# Antibody Fv design against Protein C10

The target was Protein C10 from ticks (Ixodoidea): MSASICFKENFNSEKAKGALEDILAAFEHPENYARVQNAKDVAGNDMLKHMQVVFPLLTQIKMEVIENYGFTPDGEGVLQFAQLIRQLEREHPDVARLNAELRAQFIPPMVPPSLPDH

The starting Fv, with its heavy chain (HC) and light chain (LC) each numbered sequentially, was: VH: QVQLVESGGGVVRPGRSLRLSCAASGFTFSRYDMNWVRQAPGKGLEWVAYIERALGNKYYRDSVKGRFTISRDDSKNTLYLQMNSLRTEDTAVYYCARNDDEDDEETGEIDEYLVWGLGTTVTVSS VL: DIVMTQSPLSLSVTPGEPASISCRSSQSINKFDPDSSFDWYLQKPGHSPQLLIYLVSKRFSGVPDRFSGSGSGTEYTLKISRVEAEDVGVYYCMQRFLVFLTFGQGTKLEIK

All structures and outcomes described here were predicted by a model, and none was verified by experiment.

## LC Leu98 to Ile

LC Leu98, in CDR-L3, rested against target Phe55. With Ile in its place, predicted binding was weaker, so the starting design remained the current lead. Ile kept Phe55 and also reached target Arg103, Phe106 and Ile107. These added contacts did not explain the loss, though a side chain branched next to the backbone may have suited the loop poorly.

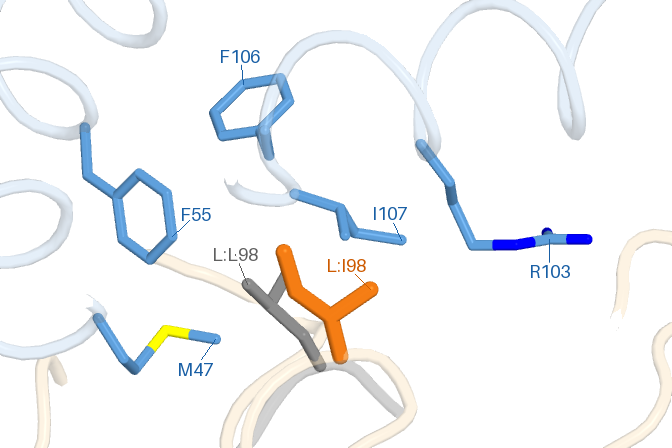
LC Leu98 (gray) to Ile (orange), with target Met47, Phe55, Arg103, Phe106 and Ile107 in blue. Here and below, any dashes link polar atoms that lie close in one sampled model; only those that persist from model to model count as bonds in the text.

## LC Leu98 to Val

The same leucine beside target Phe55 was changed to Val. This candidate was far less likely to bind, by the model, and was dropped. It could not be placed reliably on the target. Val branches like Ile but is shorter, which suggested that both the shape and the reach of Leu mattered.

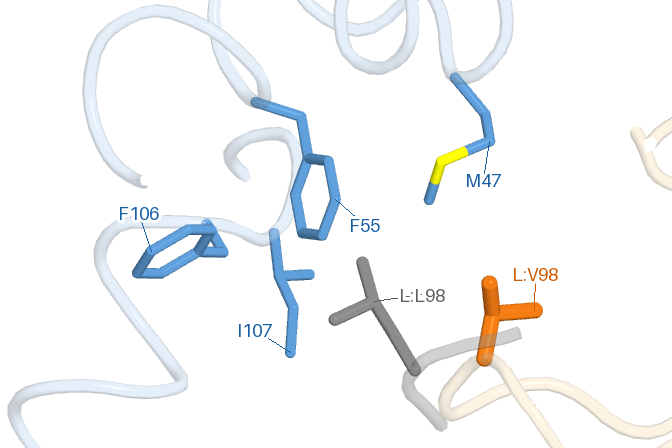
LC Leu98 to Val, laid onto the earlier design's pose, with target Met47, Phe55, Phe106 and Ile107.

## LC Asp33 to Leu

LC Asp33, a CDR-L1 residue with no consistent target partner, became Leu. The prediction was about level, and the current lead stood. Leu met target Phe55, but the pose shifted, and HC Asp103 traded its salt bridge with target Arg90 for a hydrogen bond to target Gln83. Gains and losses may have cancelled.

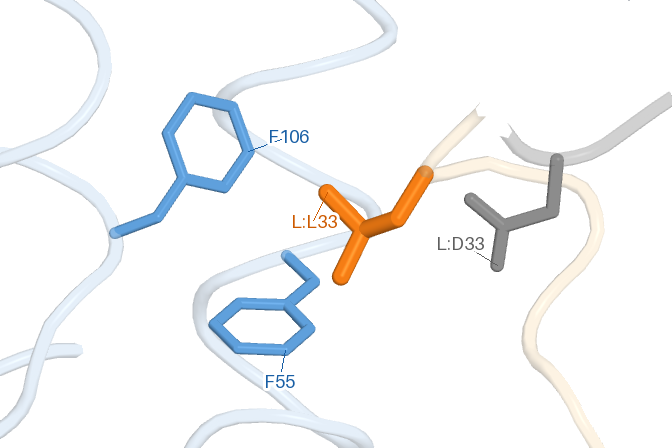
LC Asp33 to Leu, with target Phe55 and Phe106.

## HC Asp101 to Trp, HC Glu109 to Trp, LC Phe32 to Tyr

Two CDR-H3 acids became Trp: HC Asp101, salt-bridged to target Arg86 and Arg90, and HC Glu109, which grazed target Gln83. In CDR-L1, LC Phe32, lying against target Gly75 and Glu76, became Tyr. The candidate underperformed in silico and was set aside.

HC Trp101 leaned on target Arg90, HC Trp109 covered target Leu79, Gln80 and Gln83, and LC Tyr32 kept only Gly75. Losing the salt bridges may have outweighed the new packing, but no change was tested alone.

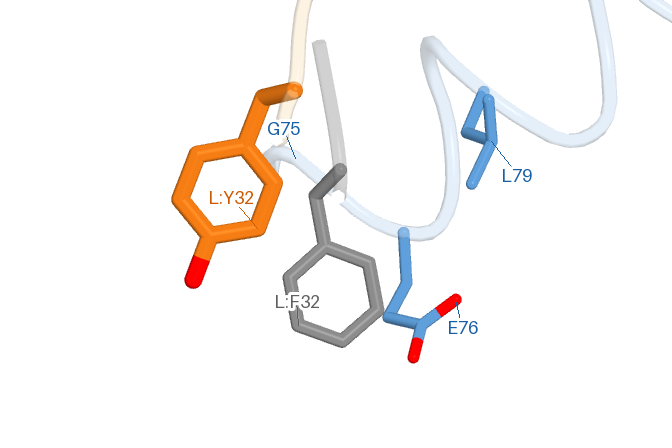
LC Phe32 to Tyr, with target Gly75, Glu76 and Leu79.

## HC Glu109 to Leu

HC Glu109, in marginal contact with target Gln83, was changed to Leu. The candidate came out ahead in the prediction and became the current lead.

Leu itself only brushed target Leu79 and Gln83. Elsewhere, LC Ile2 gained target Met51 and LC Gln27 gained target Leu48, while HC Asp103 settled against target Gln83 and lost its bridge to Arg90. Removing a charge from an acidic loop near a nonpolar patch may have let the Fv sit better.

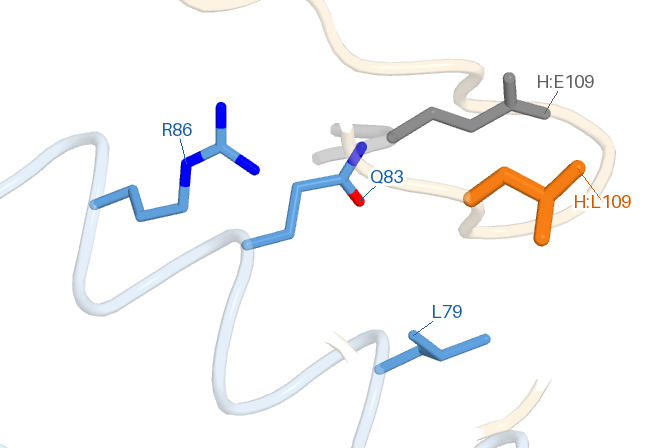
HC Glu109 to Leu, with target Leu79, Gln83 and Arg86.

## HC Ala54 to Ile, HC Asp101 to Glu, HC Thr107 to Asp

In CDR-H2, HC Ala54, which touched target Ala96 and Arg97, became Ile. In CDR-H3, HC Asp101, paired with target Arg86 and Arg90, became Glu, and HC Thr107, without a stable contact, became Asp. Predicted binding was stronger, and all three changes were carried forward.

HC Ile54 contacted target Ala96 and Ala100, plausibly filling space over these small helix residues. HC Glu101 concentrated on target Arg86, with packing, a salt bridge and a backbone hydrogen bond. LC Phe100 gained target Pro108, although salt bridges to target Glu91 and Arg103 disappeared. The credit could not be assigned to any one change.

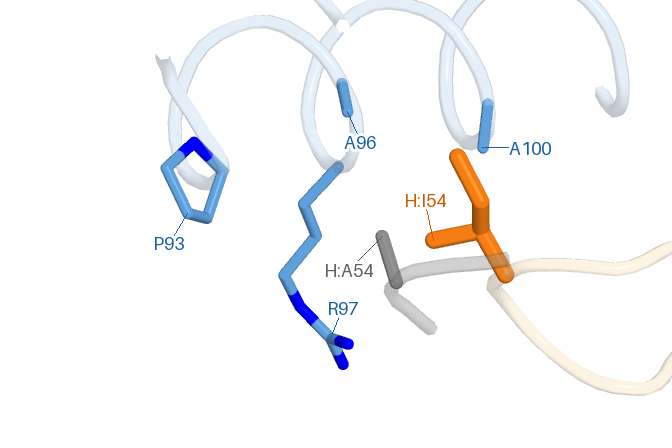
HC Ala54 to Ile, with target Pro93, Ala96, Arg97 and Ala100.

## LC Lys31 to Pro

Pro replaced LC Lys31, which made no lasting target contact from CDR-L1. The candidate was about as likely to bind, by the model, and was not adopted. Pro also stayed clear of the target, which probably explained the tolerance. New contacts elsewhere, including a salt bridge from HC Glu112 to target Arg103, brought no net benefit.

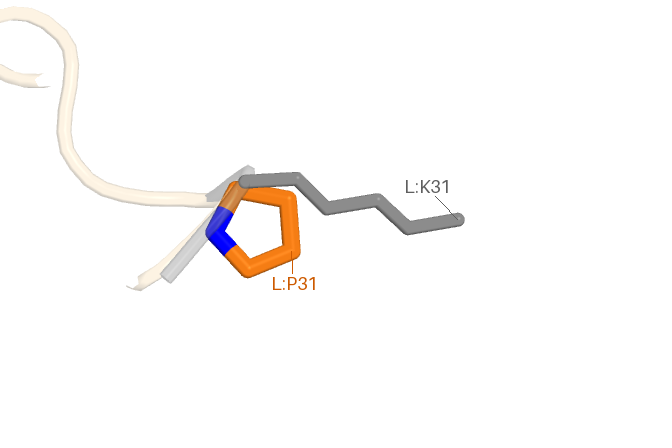
LC Lys31 to Pro, with no target residue near enough to draw.

## HC Glu102 to Ile

HC Glu102, in CDR-H3, only skimmed target Arg86 and was changed to Ile. The result was expected to be a stronger binder and took over as the current lead.

Ile made similarly faint contact with Arg86. LC Leu98 regained target Phe55, while HC Leu55 lost target Arg97 and HC Gly108 lost a backbone hydrogen bond to target Gln83. The contacts gave no clear explanation; an indirect effect on the loop's charge or shape was possible.

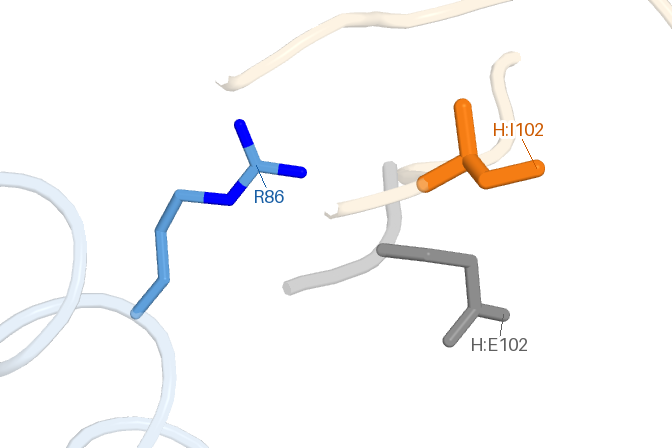
HC Glu102 to Ile, with target Arg86.

## HC Ile54 to Pro, HC Glu101 to Ser, LC Pro34 to Leu

Pro replaced HC Ile54, which now covered target Ala96, Arg97 and Ala100, and Ser replaced HC Glu101, the partner of target Arg86. In CDR-L1, Leu replaced LC Pro34, which sat against target Val78, Leu79 and Ala82. The candidate came out far behind in the prediction and was discarded.

In a shifted pose, HC Pro54 no longer reached Ala100, HC Ser101 hydrogen-bonded to target Arg90, and LC Leu34 moved to target Phe55 and Phe106. LC Arg96 also came close to the like charge of target Arg86. The lost salt bridge, displaced packing and repulsion could all have contributed.

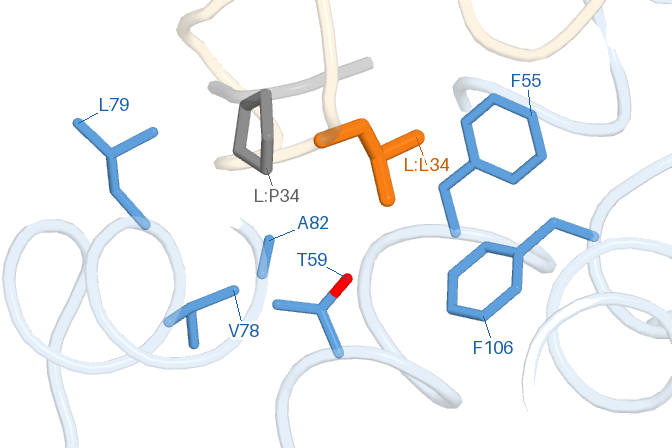
LC Pro34 to Leu, with target Phe55, Thr59, Val78, Leu79, Ala82 and Phe106.

## HC Leu55 to Gln, HC Ile102 to Val, LC Asp35 to Ser

HC Leu55 of CDR-H2, nestled against target Ala100 and Glu101, became Gln. HC Ile102, at the edge of target Arg86, became Val, and LC Asp35 of CDR-L1, next to target Phe55, became Ser. Predicted binding was much weaker, and the current lead was retained.

HC Gln55 scarcely reached target Arg97 and Ala100, and the other two new residues held no regular contact. HC Ile54 also lost its packing on target Ala96, Arg97 and Ala100. A polar residue may have loosened CDR-H2 from that helix, though its effect was not isolated.

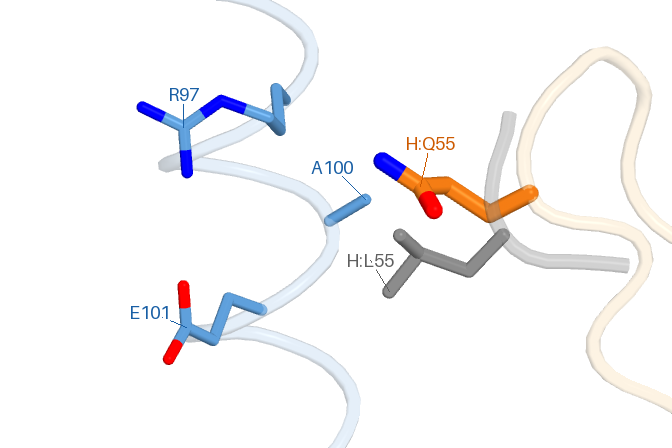
HC Leu55 to Gln, with target Arg97, Ala100 and Glu101.

## HC Asp104 to Asn

HC Asp104, in CDR-H3, lightly touched target Gln83 and was changed to Asn. Predicted binding was essentially unchanged, so Asp stayed. Asn made the same glancing contact, suggesting that this charge contributed little.

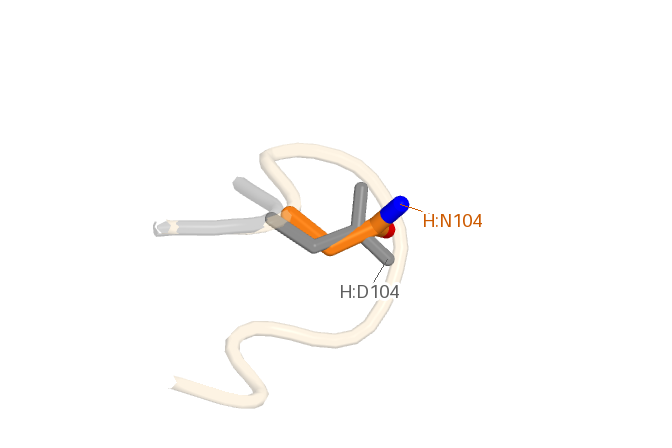
HC Asp104 to Asn, with no target residue within drawing range.

## HC Ile110 to Met

Met replaced HC Ile110, a CDR-H3 residue pressed against target Gln83 and Arg86. The candidate roughly tied with the current lead in silico and was not kept. Met held both contacts and added target Leu79 and Ala82. The cost of ordering a more flexible side chain may have offset its longer reach.

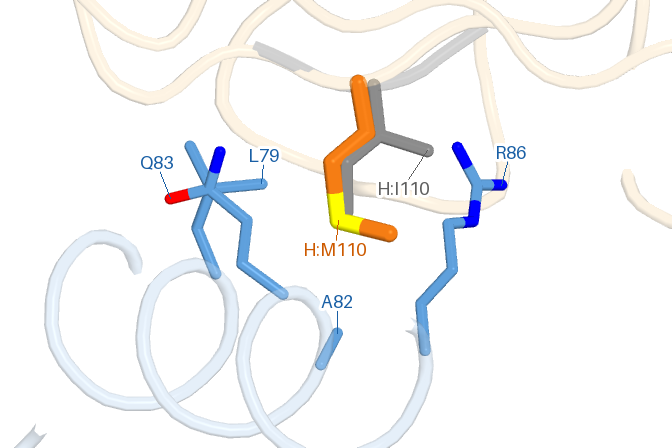
HC Ile110 to Met, with target Leu79, Ala82, Gln83 and Arg86.

## HC Glu101 to Leu, LC Gln27 to Ile, LC Phe32 to Leu

HC Glu101, salt-bridged to target Arg86, became Leu. In CDR-L1, LC Gln27, against target Met51, became Ile, and LC Phe32, now only grazing target Gly75 and Leu79, became Leu. By the model, the candidate was less likely to bind, and the current lead stood.

HC Leu101 lay against target Arg90, LC Ile27 kept Met51, and LC Leu32 contacted Leu79 and made a backbone hydrogen bond to target Gln83. The pose shifted, and HC Arg53 parted from target Glu89. The lost salt bridges were a plausible cause, but the three changes could not be separated.

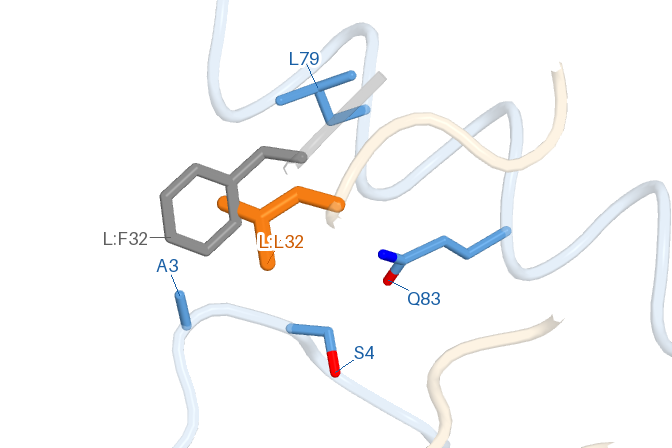
LC Phe32 to Leu, with the old binder laid onto the new pose and target Ala3, Ser4, Leu79 and Gln83 drawn.

## HC Arg53 to His, HC Glu101 to Asp, HC Ile102 to Asp

His replaced HC Arg53, the CDR-H2 salt-bridge partner of target Glu89. Asp replaced both HC Glu101, paired with target Arg86, and HC Ile102, which just brushed it. This combination was expected to be a weaker binder and was dropped.

HC Asp101 bridged target Arg86 and Arg90, but HC His53 and HC Asp102 found no stable partners, and LC Arg96 approached the like-charged target Arg103. Losing the Glu89 pairing and restoring an acid at HC 102 were both possible causes.

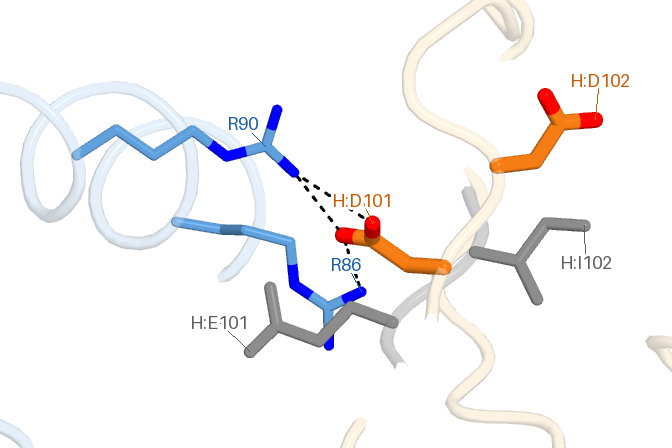
HC Glu101 to Asp and HC Ile102 to Asp, with target Arg86 and Arg90.

## The final design

The best design was the candidate that introduced HC Glu102 to Ile. It also carried HC Ala54 to Ile, Asp101 to Glu, Thr107 to Asp and Glu109 to Leu, with the LC unchanged. It came out far ahead of the start in the prediction, and its interface was modelled with confidence.

Its sequence was: VH: QVQLVESGGGVVRPGRSLRLSCAASGFTFSRYDMNWVRQAPGKGLEWVAYIERILGNKYYRDSVKGRFTISRDDSKNTLYLQMNSLRTEDTAVYYCARNDEIDDEEDGLIDEYLVWGLGTTVTVSS VL: DIVMTQSPLSLSVTPGEPASISCRSSQSINKFDPDSSFDWYLQKPGHSPQLLIYLVSKRFSGVPDRFSGSGSGTEYTLKISRVEAEDVGVYYCMQRFLVFLTFGQGTKLEIK

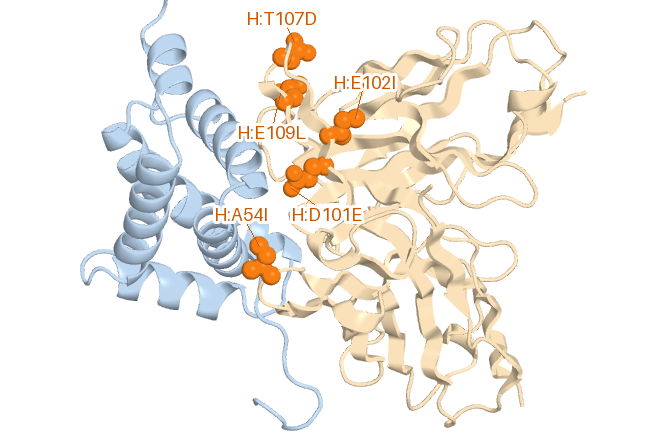
The final complex, with the target in pale blue, the binder in pale orange and side chains that differ from the start as orange spheres.

## What the predictions favored

On the LC, the favored design presented nonpolar side chains. LC Phe97, Leu98, Val99 and Phe100 covered a patch around target Met47, Met51, Phe55, Phe106 and Ile107, while compact LC Pro34 sat on target Val78, Leu79 and Ala82.

On the HC, it combined packing with matched charges. Aliphatic HC Ile54 and Leu55 lay along the helix around target Ala100, and HC Tyr59 and Tyr60 met target Met110. HC Arg53 paired with target Glu89, and HC Glu101 and Asp103 with target Arg86. Ile and Met served about equally at HC 110. The clearest single gains came from replacing the barely engaged glutamates at HC 102 and 109 with aliphatic residues.

The predictions argued against Ile or Val at LC 98. With less certainty, because the changes came in groups, they also disfavored removing the charge at HC 53 or 101, making HC 55 polar, or placing Pro at HC 54 or Leu at LC 34. Extra contacts alone were not a dependable sign of stronger predicted binding.